Side-chain swaps in a nanobody against RimM

The target is the PRC barrel domain of ribosome maturation factor RimM from Frankia casuarinae.

Target sequence: VEMWWDRDLVGLRAVTTAGMLLGHVTDIIHSPAGDLLAIGGPDGGEHLVPFVRDIVPTVDPPAGRIVVDPPPGL

Starting nanobody, numbered sequentially along the chain: EVQLVESGGGVVQPGRSLRLSCAASGFTFKYYNMHWVRQAPGKGLEWIGNIFFTGITLYNPSLKSLVTISRDDSTNTLYLQMNSLRAEDTAIYYCARSNEFWVSVSNPLANLDYWGKGTLVTVSS

Computed backbone of the complex, before any changes:
Amino acid sequence: VEMWWDRDLVGLRAVTTAGMLLGHVTDIIHSPAGDLLAIGGPDGGEHLVPFVRDIVPTVDPPAGRIVVDPPPGL
Amino acid sequence: EVQLVESGGGVVQPGRSLRLSCAASGFTFKYYNMHWVRQAPGKGLEWIGNIFFTGITLYNPSLKSLVTISRDDSTNTLYLQMNSLRAEDTAIYYCARSNEFWVSVSNPLANLDYWGKGTLVTVSS
């Protein structure tokens, strides 16, 4: 399991697998059940997304981005 | 047809605990984020919290010490455990399904597409 520091993740662009920009990572919320990414969109709204491989299959800090792939049925 | 059926409400004394259940059918429960919401008499809707399909929970900060949300994907059941109940906790309690994989910080009630009919909890001597 690959681990990333909060400072490596904050500021990354969040894009979907289709290439749509969701926003930028603004924070990581840690909990015993797992982590959430806070993604701030261009309209100023923040959305909390589970930080699991099924939803975030790609984390690429050198490229400045993460890729988000929503679960099936959504 | 999507159905959400809450149960476990009733009259309880202050200081007691109560567990509510929500039986889900008509959709693949394990893929969905689920929420609890309540409405006290004469008040607006108050978001209690959610549980993501991953099991991660978020709570309304004003209620976080009083409630626990859990889910059992093998029985398609959502739960709300409430402790140390007070008269102000009297409300209709709803379970609701989100149609999104994320939760909005500013409006956590956004994108709740199916709601149960609710179960009444009355906290009274």
């Amino acid at each position: 399991v690959e681990m990333w520091w909060d400072r490596d993740l904050v500021g990354l662009r969040a894009v979907t697998t289709a290439g749509m920009l969701l926003g930028h990572v603004t924070d990581i919320i840690h909990s015993p059940a797992g982590d959430l990414l806070a993604i701030g969109g261009p309209d100023g709204g923040e959305h909390l997304v589970p930080f699991v491989r099924d939803i975030v299959p790609t984390v690429d800090p050198p490229a400045g981005r993460i890729v988000v792939d929503p679960p099936p049925g959504l | 047809e999507v159905q959400l059926v809450e149960s476990g409400g009733g009259v309880v004394q202050p200081g007691r605990s109560l567990r509510l259940s929500c039986a889900a059918s008509g959709f693949t429960f394990k893929y969905y984020n689920m929420h609890w919401v309540r409405q006290a008499p004469g008040k607006g809707l108050e978001w209690i919290g959610n549980i993501f399909f991953t099991g991660i929970t978020l709570y309304n900060p004003s209620l976080k010490s009083l409630v626990t949300i859990s889910r059992d994907d093998s029985t398609n059941t959502l739960y709300l455990q409430m402790n140390s109940l007070r008269a102000e906790d009297t409300a209709i309690y709803y379970c609701a399904r989100s149609n999104e994989f994320w939760v909005s910080v500013s409006n956590p009630l956004a994108n709740l597409d199916y709601w149960g009919k609710g179960t009444l909890v009355t906290v009274s001597s």

Every structure and outcome here is a computed prediction, and no binding was measured.

Is Thr54Val in the binder predicted to improve or worsen binding? It improves it. This CDR2 position rests against target Pro50 and Val52 with either side chain. Valine replaces threonine's hydroxyl with a methyl group, which probably suits those nonpolar neighbours better. Elsewhere, binder Ile56 gains contact with target Pro50, while binder Phe101 loses target Ile55. Val54 is carried forward in the best design so far.

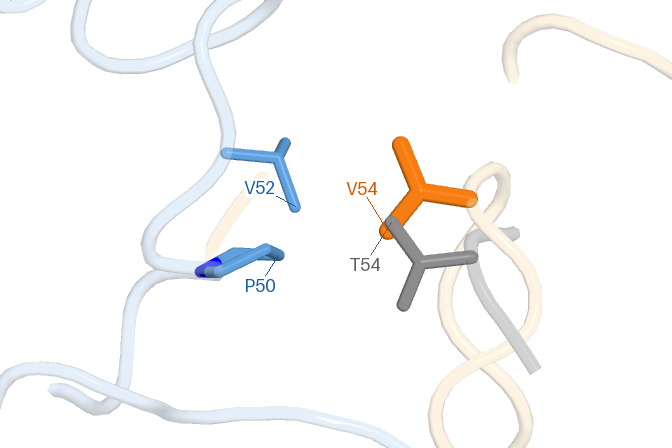
Thr54Val beside target Pro50 and Val52, with the old side chain gray, the new one orange and target residues blue. Throughout, dashed lines are the polar contacts of just the one model drawn; the discussion ignores those that don't recur across predictions.

Does Tyr31Asp impair predicted binding? Yes, it does. In CDR1, the binder's tyrosine lies against target Pro72, whereas aspartate only grazes target Leu74. Aromatic rings often stack well on proline, and a short, charged side chain is probably a poor substitute. Tyr31 stays.

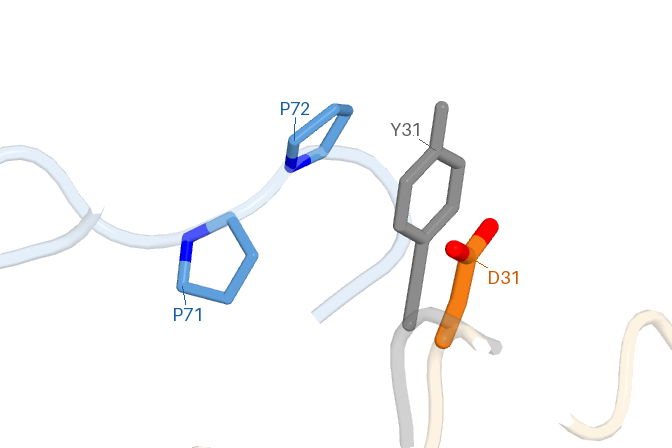
Tyr31Asp near target Pro71 and Pro72.

Is it true that Tyr31Phe + Ser104Gln would impair recognition of the target? True, recognition is predicted to suffer. Binder Gln104 in CDR3 settles against target His47, which serine scarcely reaches, but Phe31 only brushes target Pro71, Pro72 and Leu74. Losing the tyrosine's firmer contact with Pro72 may outweigh the gain, although either swap could be responsible. Neither is kept.

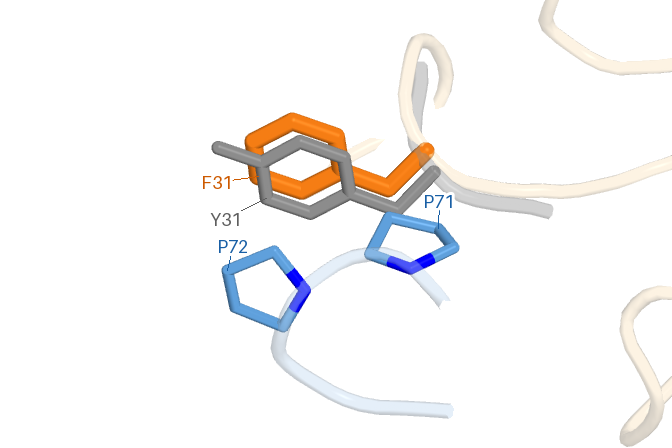
Tyr31Phe near target Pro71 and Pro72.

Can you tell whether Tyr32Met improves or worsens modelled binding? Neither; it looks neutral. Both side chains at this CDR1 position lean on target Leu74, suggesting that a flexible nonpolar chain serves about as well as a ring. With nothing gained, the binder keeps Tyr32.

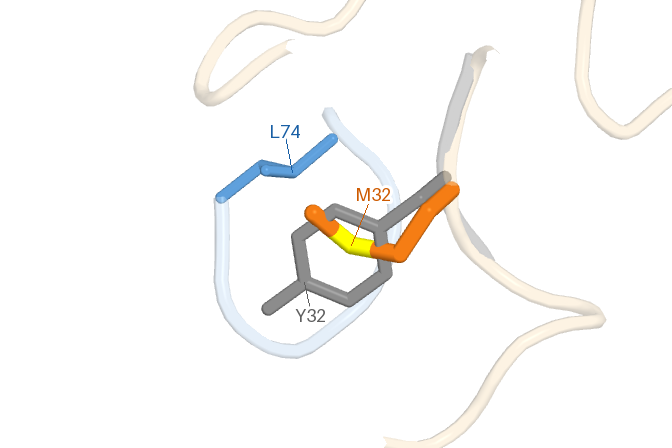
Tyr32Met beside target Leu74.

Is Glu100Asp expected to impair binding? Yes, the variant fares worse. The swap keeps the negative charge at this CDR3 position and shortens the side chain by one carbon. Both versions make only glancing contact with target Leu74, so the contacts do not explain the decline. The swap is dropped.

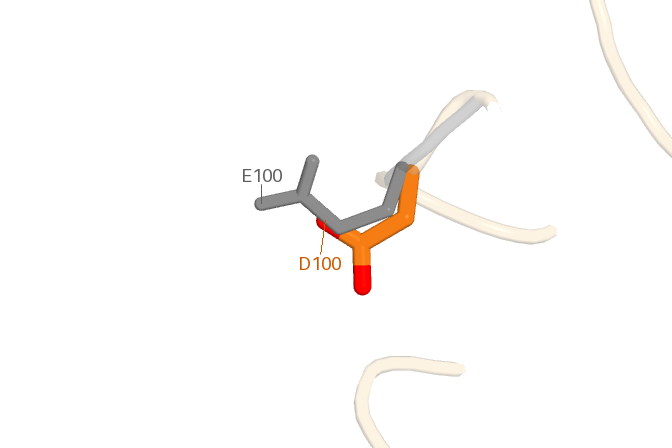
Glu100Asp, with no target residue close enough to be drawn.

Suppose someone claims that Phe52Trp + Asn99Val would impair recognition. Does the prediction agree? It does; recognition would be impaired. In CDR2, binder Trp52 covers target Leu36, Leu48 and Pro50, as phenylalanine does, while Val99 in CDR3 gives up a faint touch on target Leu74. Binder Phe101 even regains target Ile55, and binder Trp102 forms a hydrogen bond to target His47. The larger ring might fit less comfortably, or valine might disturb CDR3, but the contacts reveal no clear cause. Both swaps are discarded.

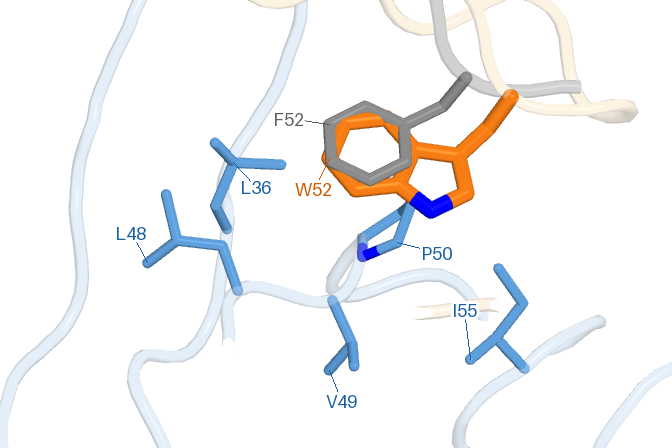
Phe52Trp among target Leu36, Leu48, Val49, Pro50 and Ile55.

Does Thr57Pro + Glu100Ala + Asn111Asp improve or worsen computed binding? It improves it. Binder Pro57 in CDR2 sits against target Ala33, which threonine only skims. Neither Ala100 nor Asp111 in CDR3 keeps a lasting contact with the target. Meanwhile, binder Phe101 reaches target Leu22 and binder Ser104 hydrogen-bonds to target His47, though binder Ile56 loses target Pro50. Proline may steady its loop while adding nonpolar contact, but no single swap can be given the credit. All three join Val54 in the best design so far.

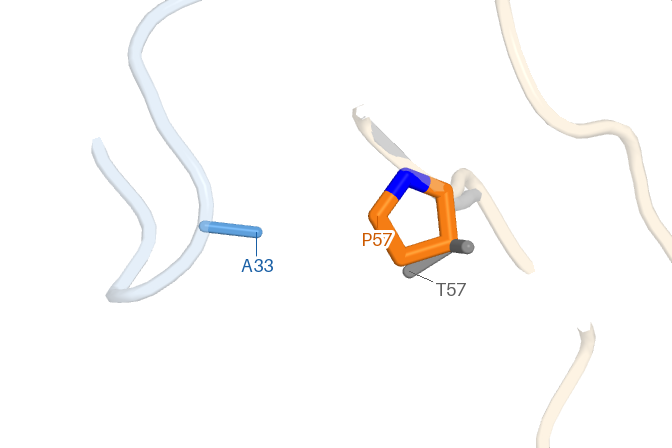
Thr57Pro beside target Ala33.

Does Phe101Gln + Trp102Phe impair binding in the prediction? Yes, severely. Before the swaps, binder Phe101 nestles among target Leu22, Val49, Val68, Pro70 and Pro71, and binder Trp102 lies on target His47. The variant cannot be placed reliably on the target, so its contacts are unknown. Polar glutamine in such nonpolar surroundings is a plausible cause, though the two swaps are not separated. Neither is adopted.

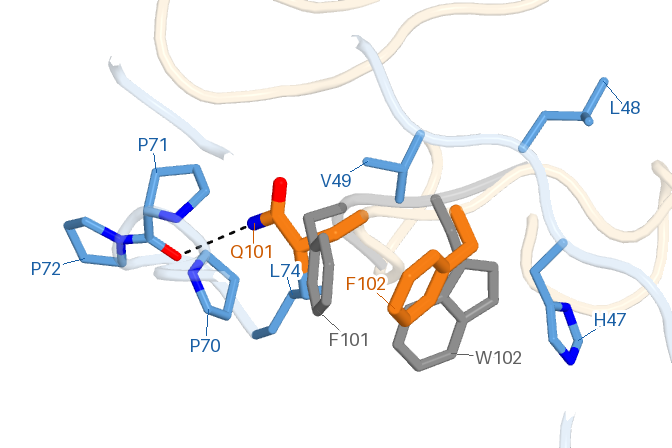
Phe101Gln + Trp102Phe with target His47, Leu48, Val49, Pro70, Pro71, Pro72 and Leu74.

True or false: would Trp102Met impair recognition? False; predicted recognition holds steady. Methionine preserves the contact with target His47 and extends to target Leu22 and Val49, while binder Ser104 loses its hydrogen bond to His47. The gains and the loss may roughly cancel, and the large ring appears dispensable. The best design so far retains Trp102.

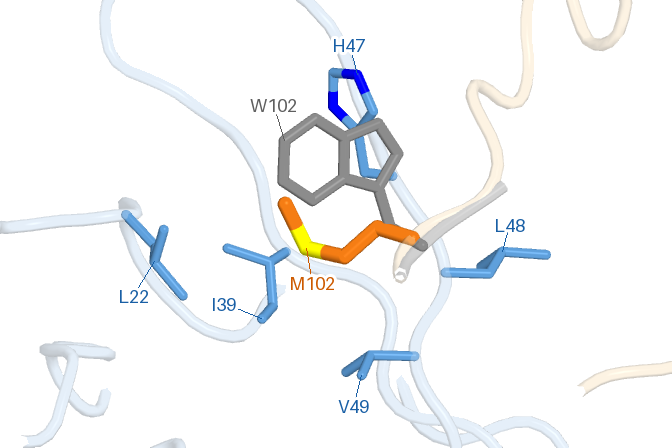
Trp102Met among target Leu22, Ile39, His47, Leu48 and Val49.

Should we expect Asn33Asp + Ala100Ser + Ser104Pro to improve or worsen binding? It is predicted to worsen it greatly. Binder position 33 has no stable target contact either way, and Ser100 only grazes target Leu74. Binder Pro104 lies against target His47 but lacks serine's hydrogen bond. Binder Trp102 gains target Leu22 and Val49, yet binder Tyr31 and Phe52 lose target Pro72 and Leu48, respectively.

Position 104 lies between binder Val103 and Val105, whose backbones hydrogen-bond to a target strand at Leu48 and Glu46. Proline restricts backbone shape and could strain this pairing, though the other swaps may contribute. All three are dropped.

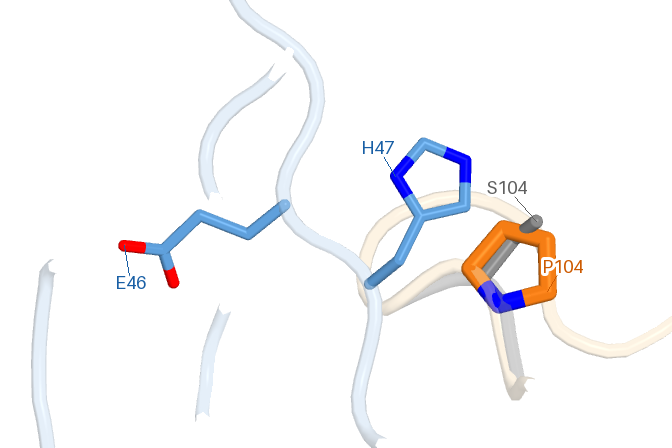
Ser104Pro beside target Glu46 and His47.

Does Tyr31Asp + Phe52Ile impair modelled binding? Yes, by a wide margin. The swaps remove the binder rings that rest on target Pro72 and on target Leu36, Leu48 and Pro50. No trustworthy arrangement of the complex emerges, so new contacts cannot be described. Tyr31Asp is already unfavorable alone, and the steeper decline suggests that Phe52Ile adds to the harm. Neither is kept.

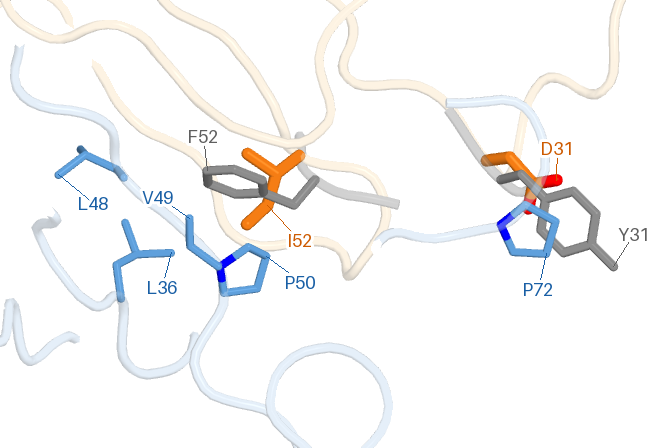
Tyr31Asp + Phe52Ile with target Leu36, Leu48, Val49, Pro50 and Pro72.

Is it fair to say that Val54Asn + Phe101Val would impair recognition? Yes, and the predicted loss is large. Binder Asn54 holds on to target Pro50 but loses Val52. Binder Val101 keeps target Pro70 and Pro71 while trading Leu22, Val49 and Val68 for Ile55 and Leu74, and binder Pro57 leaves target Ala33. Added polarity at 54 and reduced reach at 101 could both matter on this nonpolar surface. The best design so far is unchanged.

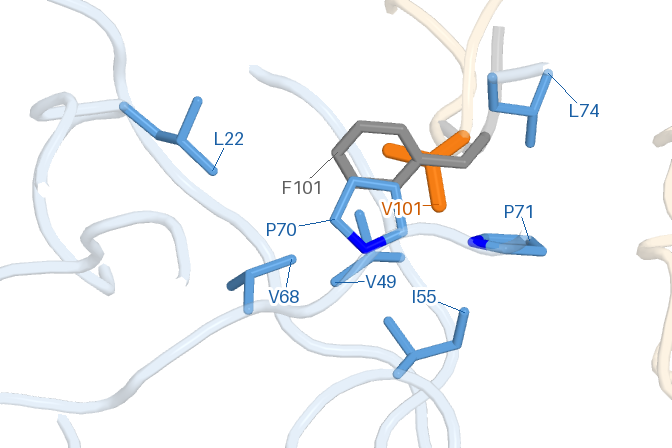
Phe101Val among target Leu22, Val49, Ile55, Val68, Pro70, Pro71 and Leu74.

Can you tell whether Phe53Met + Ile56Asn improves or worsens predicted binding? It worsens it. In CDR2, binder Met53 retains target Pro71 but loses the ring's contact with Ile55. Binder Asn56 hydrogen-bonds to the backbone of target Ala33, replacing isoleucine's packing against Ala33 and Gly34. Binder Phe52 also loses target Leu48, and binder Phe101 loses target Leu22. The new hydrogen bond apparently does not repay the lost packing, and the pair is set aside.

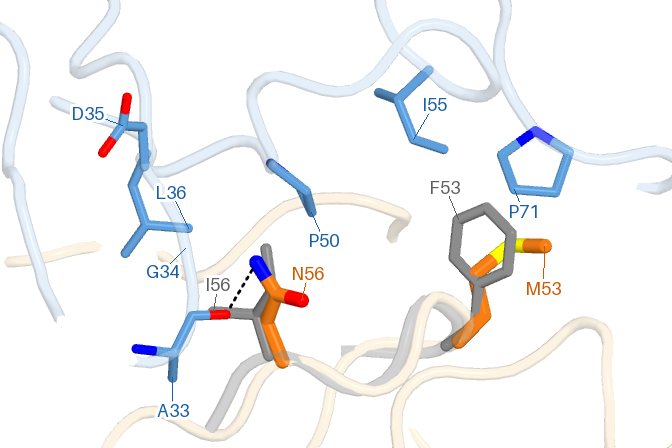
Phe53Met + Ile56Asn with target Ala33, Gly34, Asp35, Leu36, Pro50, Ile55 and Pro71.

Does Phe52Ile alone impair computed binding? Yes, greatly. Isoleucine still meets target Leu36 and Pro50 but no longer reaches Leu48. The losses spread, as binder Pro57, Phe101 and Ser104 part from target Ala33, Leu22 and His47, respectively. Being nonpolar seems insufficient at position 52, where phenylalanine's length and flat shape probably help seat both CDR2 and CDR3. Phe52 stays.

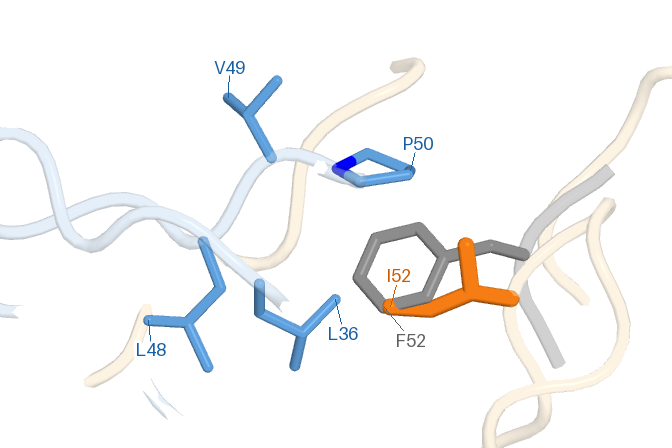
Phe52Ile among target Leu36, Leu48, Val49 and Pro50.

Is it true that Ile56Phe + Trp102Met would impair recognition? Not true; recognition is predicted to improve. Binder Phe56 keeps target Ala33 and Gly34 and spreads onto Asp35, Leu36 and Pro50. Binder Met102 touches target Val49 as well as His47. Around them, target Val49 gains binder Phe52 and loses binder Phe101, binder Val54 shifts from target Val52 to Ile55, and binder Ser104 loses its hydrogen bond to target His47.

Since Trp102Met alone looks neutral, the broader ring at 56 is the likelier source of the gain, although the swaps may cooperate. Both enter the best design so far.

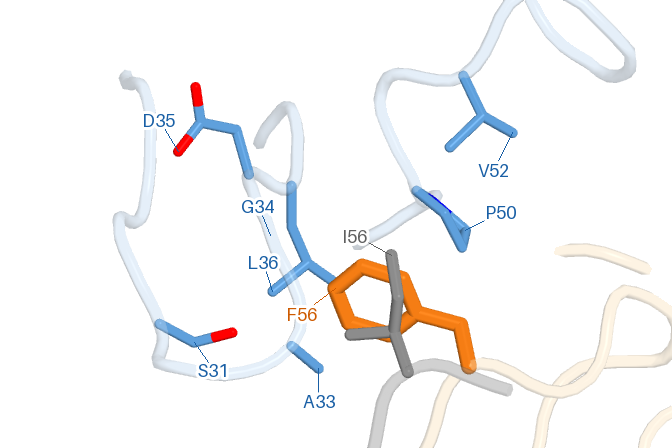
Ile56Phe with target Ser31, Ala33, Gly34, Asp35, Leu36, Pro50 and Val52.

Does Tyr31Lys + Phe101Leu make predicted binding better or worse? Much worse. Binder Lys31 only skims target Pro71, Pro72 and Leu74, giving up tyrosine's seat on Pro72. Binder Leu101 keeps target Pro70 and picks up Val49 and Ile55, but loses Leu22, Val68 and Pro71. Binder Val54 and Met102 gain target Val52 and Ile39, respectively, while binder Phe52 loses target Leu48. Both swaps take a ring away from the target's proline-rich loop, which may explain the decline without showing which matters more. Neither is retained.

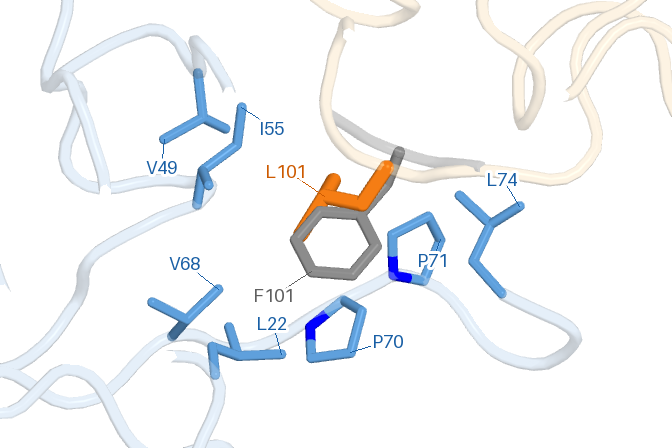
Phe101Leu among target Leu22, Val49, Ile55, Val68, Pro70, Pro71 and Leu74.

Does Ser106Arg impair binding? No; modelled binding is left intact. Neither side chain at this CDR3 position engages the target consistently, so the added bulk and positive charge are probably accommodated in solvent. The binder keeps Ser106.

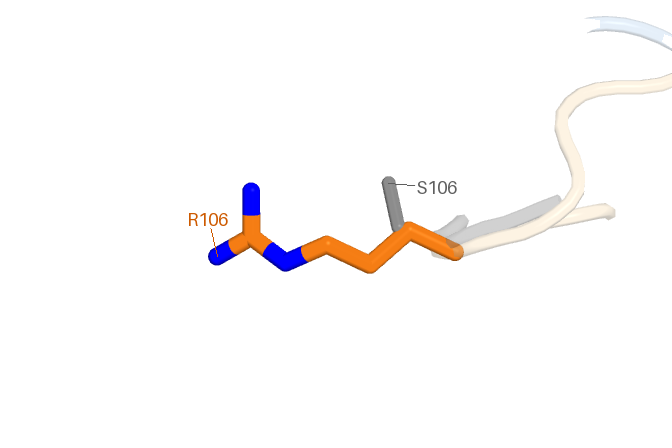
Ser106Arg, with no target residue near enough to be drawn.

Suppose someone claims that Leu58Asp would impair recognition. Is that so? Yes, predicted recognition declines. Binder Leu58 in CDR2 rests against target Leu48, whereas aspartate makes only marginal contact with target Leu36 and Leu48. The likely cost is lost nonpolar packing, together with a charge that these leucines cannot stabilize. Leu58 stays.

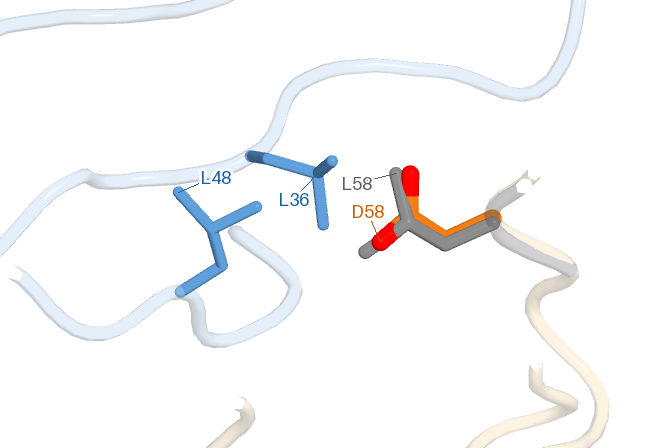
Leu58Asp near target Leu36 and Leu48.

The best design overall carries Thr54Val + Ile56Phe + Thr57Pro + Glu100Ala + Trp102Met + Asn111Asp. It is predicted to be far better than the starting nanobody, and its interface is modelled with confidence.

Final sequence: EVQLVESGGGVVQPGRSLRLSCAASGFTFKYYNMHWVRQAPGKGLEWIGNIFFVGFPLYNPSLKSLVTISRDDSTNTLYLQMNSLRAEDTAIYYCARSNAFMVSVSNPLADLDYWGKGTLVTVSS

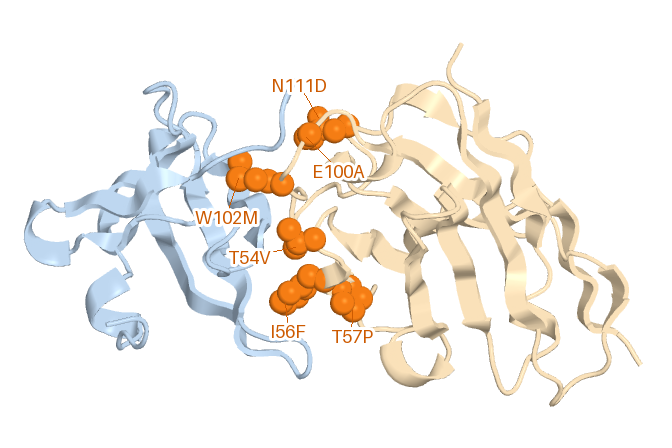
The whole final complex, with the target pale blue, the binder pale orange and the side chains that differ from the start as orange spheres.

The predictions favor a largely nonpolar binder face with well-placed rings. In CDR2, that means Phe52 over target Leu36, Leu48, Val49 and Pro50, Phe53 against target Ile55 and Pro71, and Phe56 across target Ala33 to Leu36 and Pro50. Smaller nonpolar binder residues fill in around them, with Val54 by target Pro50, Pro57 on target Ala33 and Leu58 on target Leu48. In CDR1, Tyr31 is favored against target Pro72.

In CDR3, the favored arrangement has Phe101 reaching target Leu22, Val68, Pro70 and Pro71, while binder Val103 and Val105 pair through their backbones with target Leu48 and Glu46. There is more freedom at binder positions 32 and 102, where methionine can replace a ring, and at 106, which tolerates arginine.

The predictions argue against aspartate at binder positions 31, 58 and 100, and strongly against isoleucine at 52. Less directly, because the evidence comes from combined swaps, they also discourage tryptophan at 52, asparagine at 54 or 56, smaller or polar side chains at 101, and proline at 104 within the paired stretch of backbone.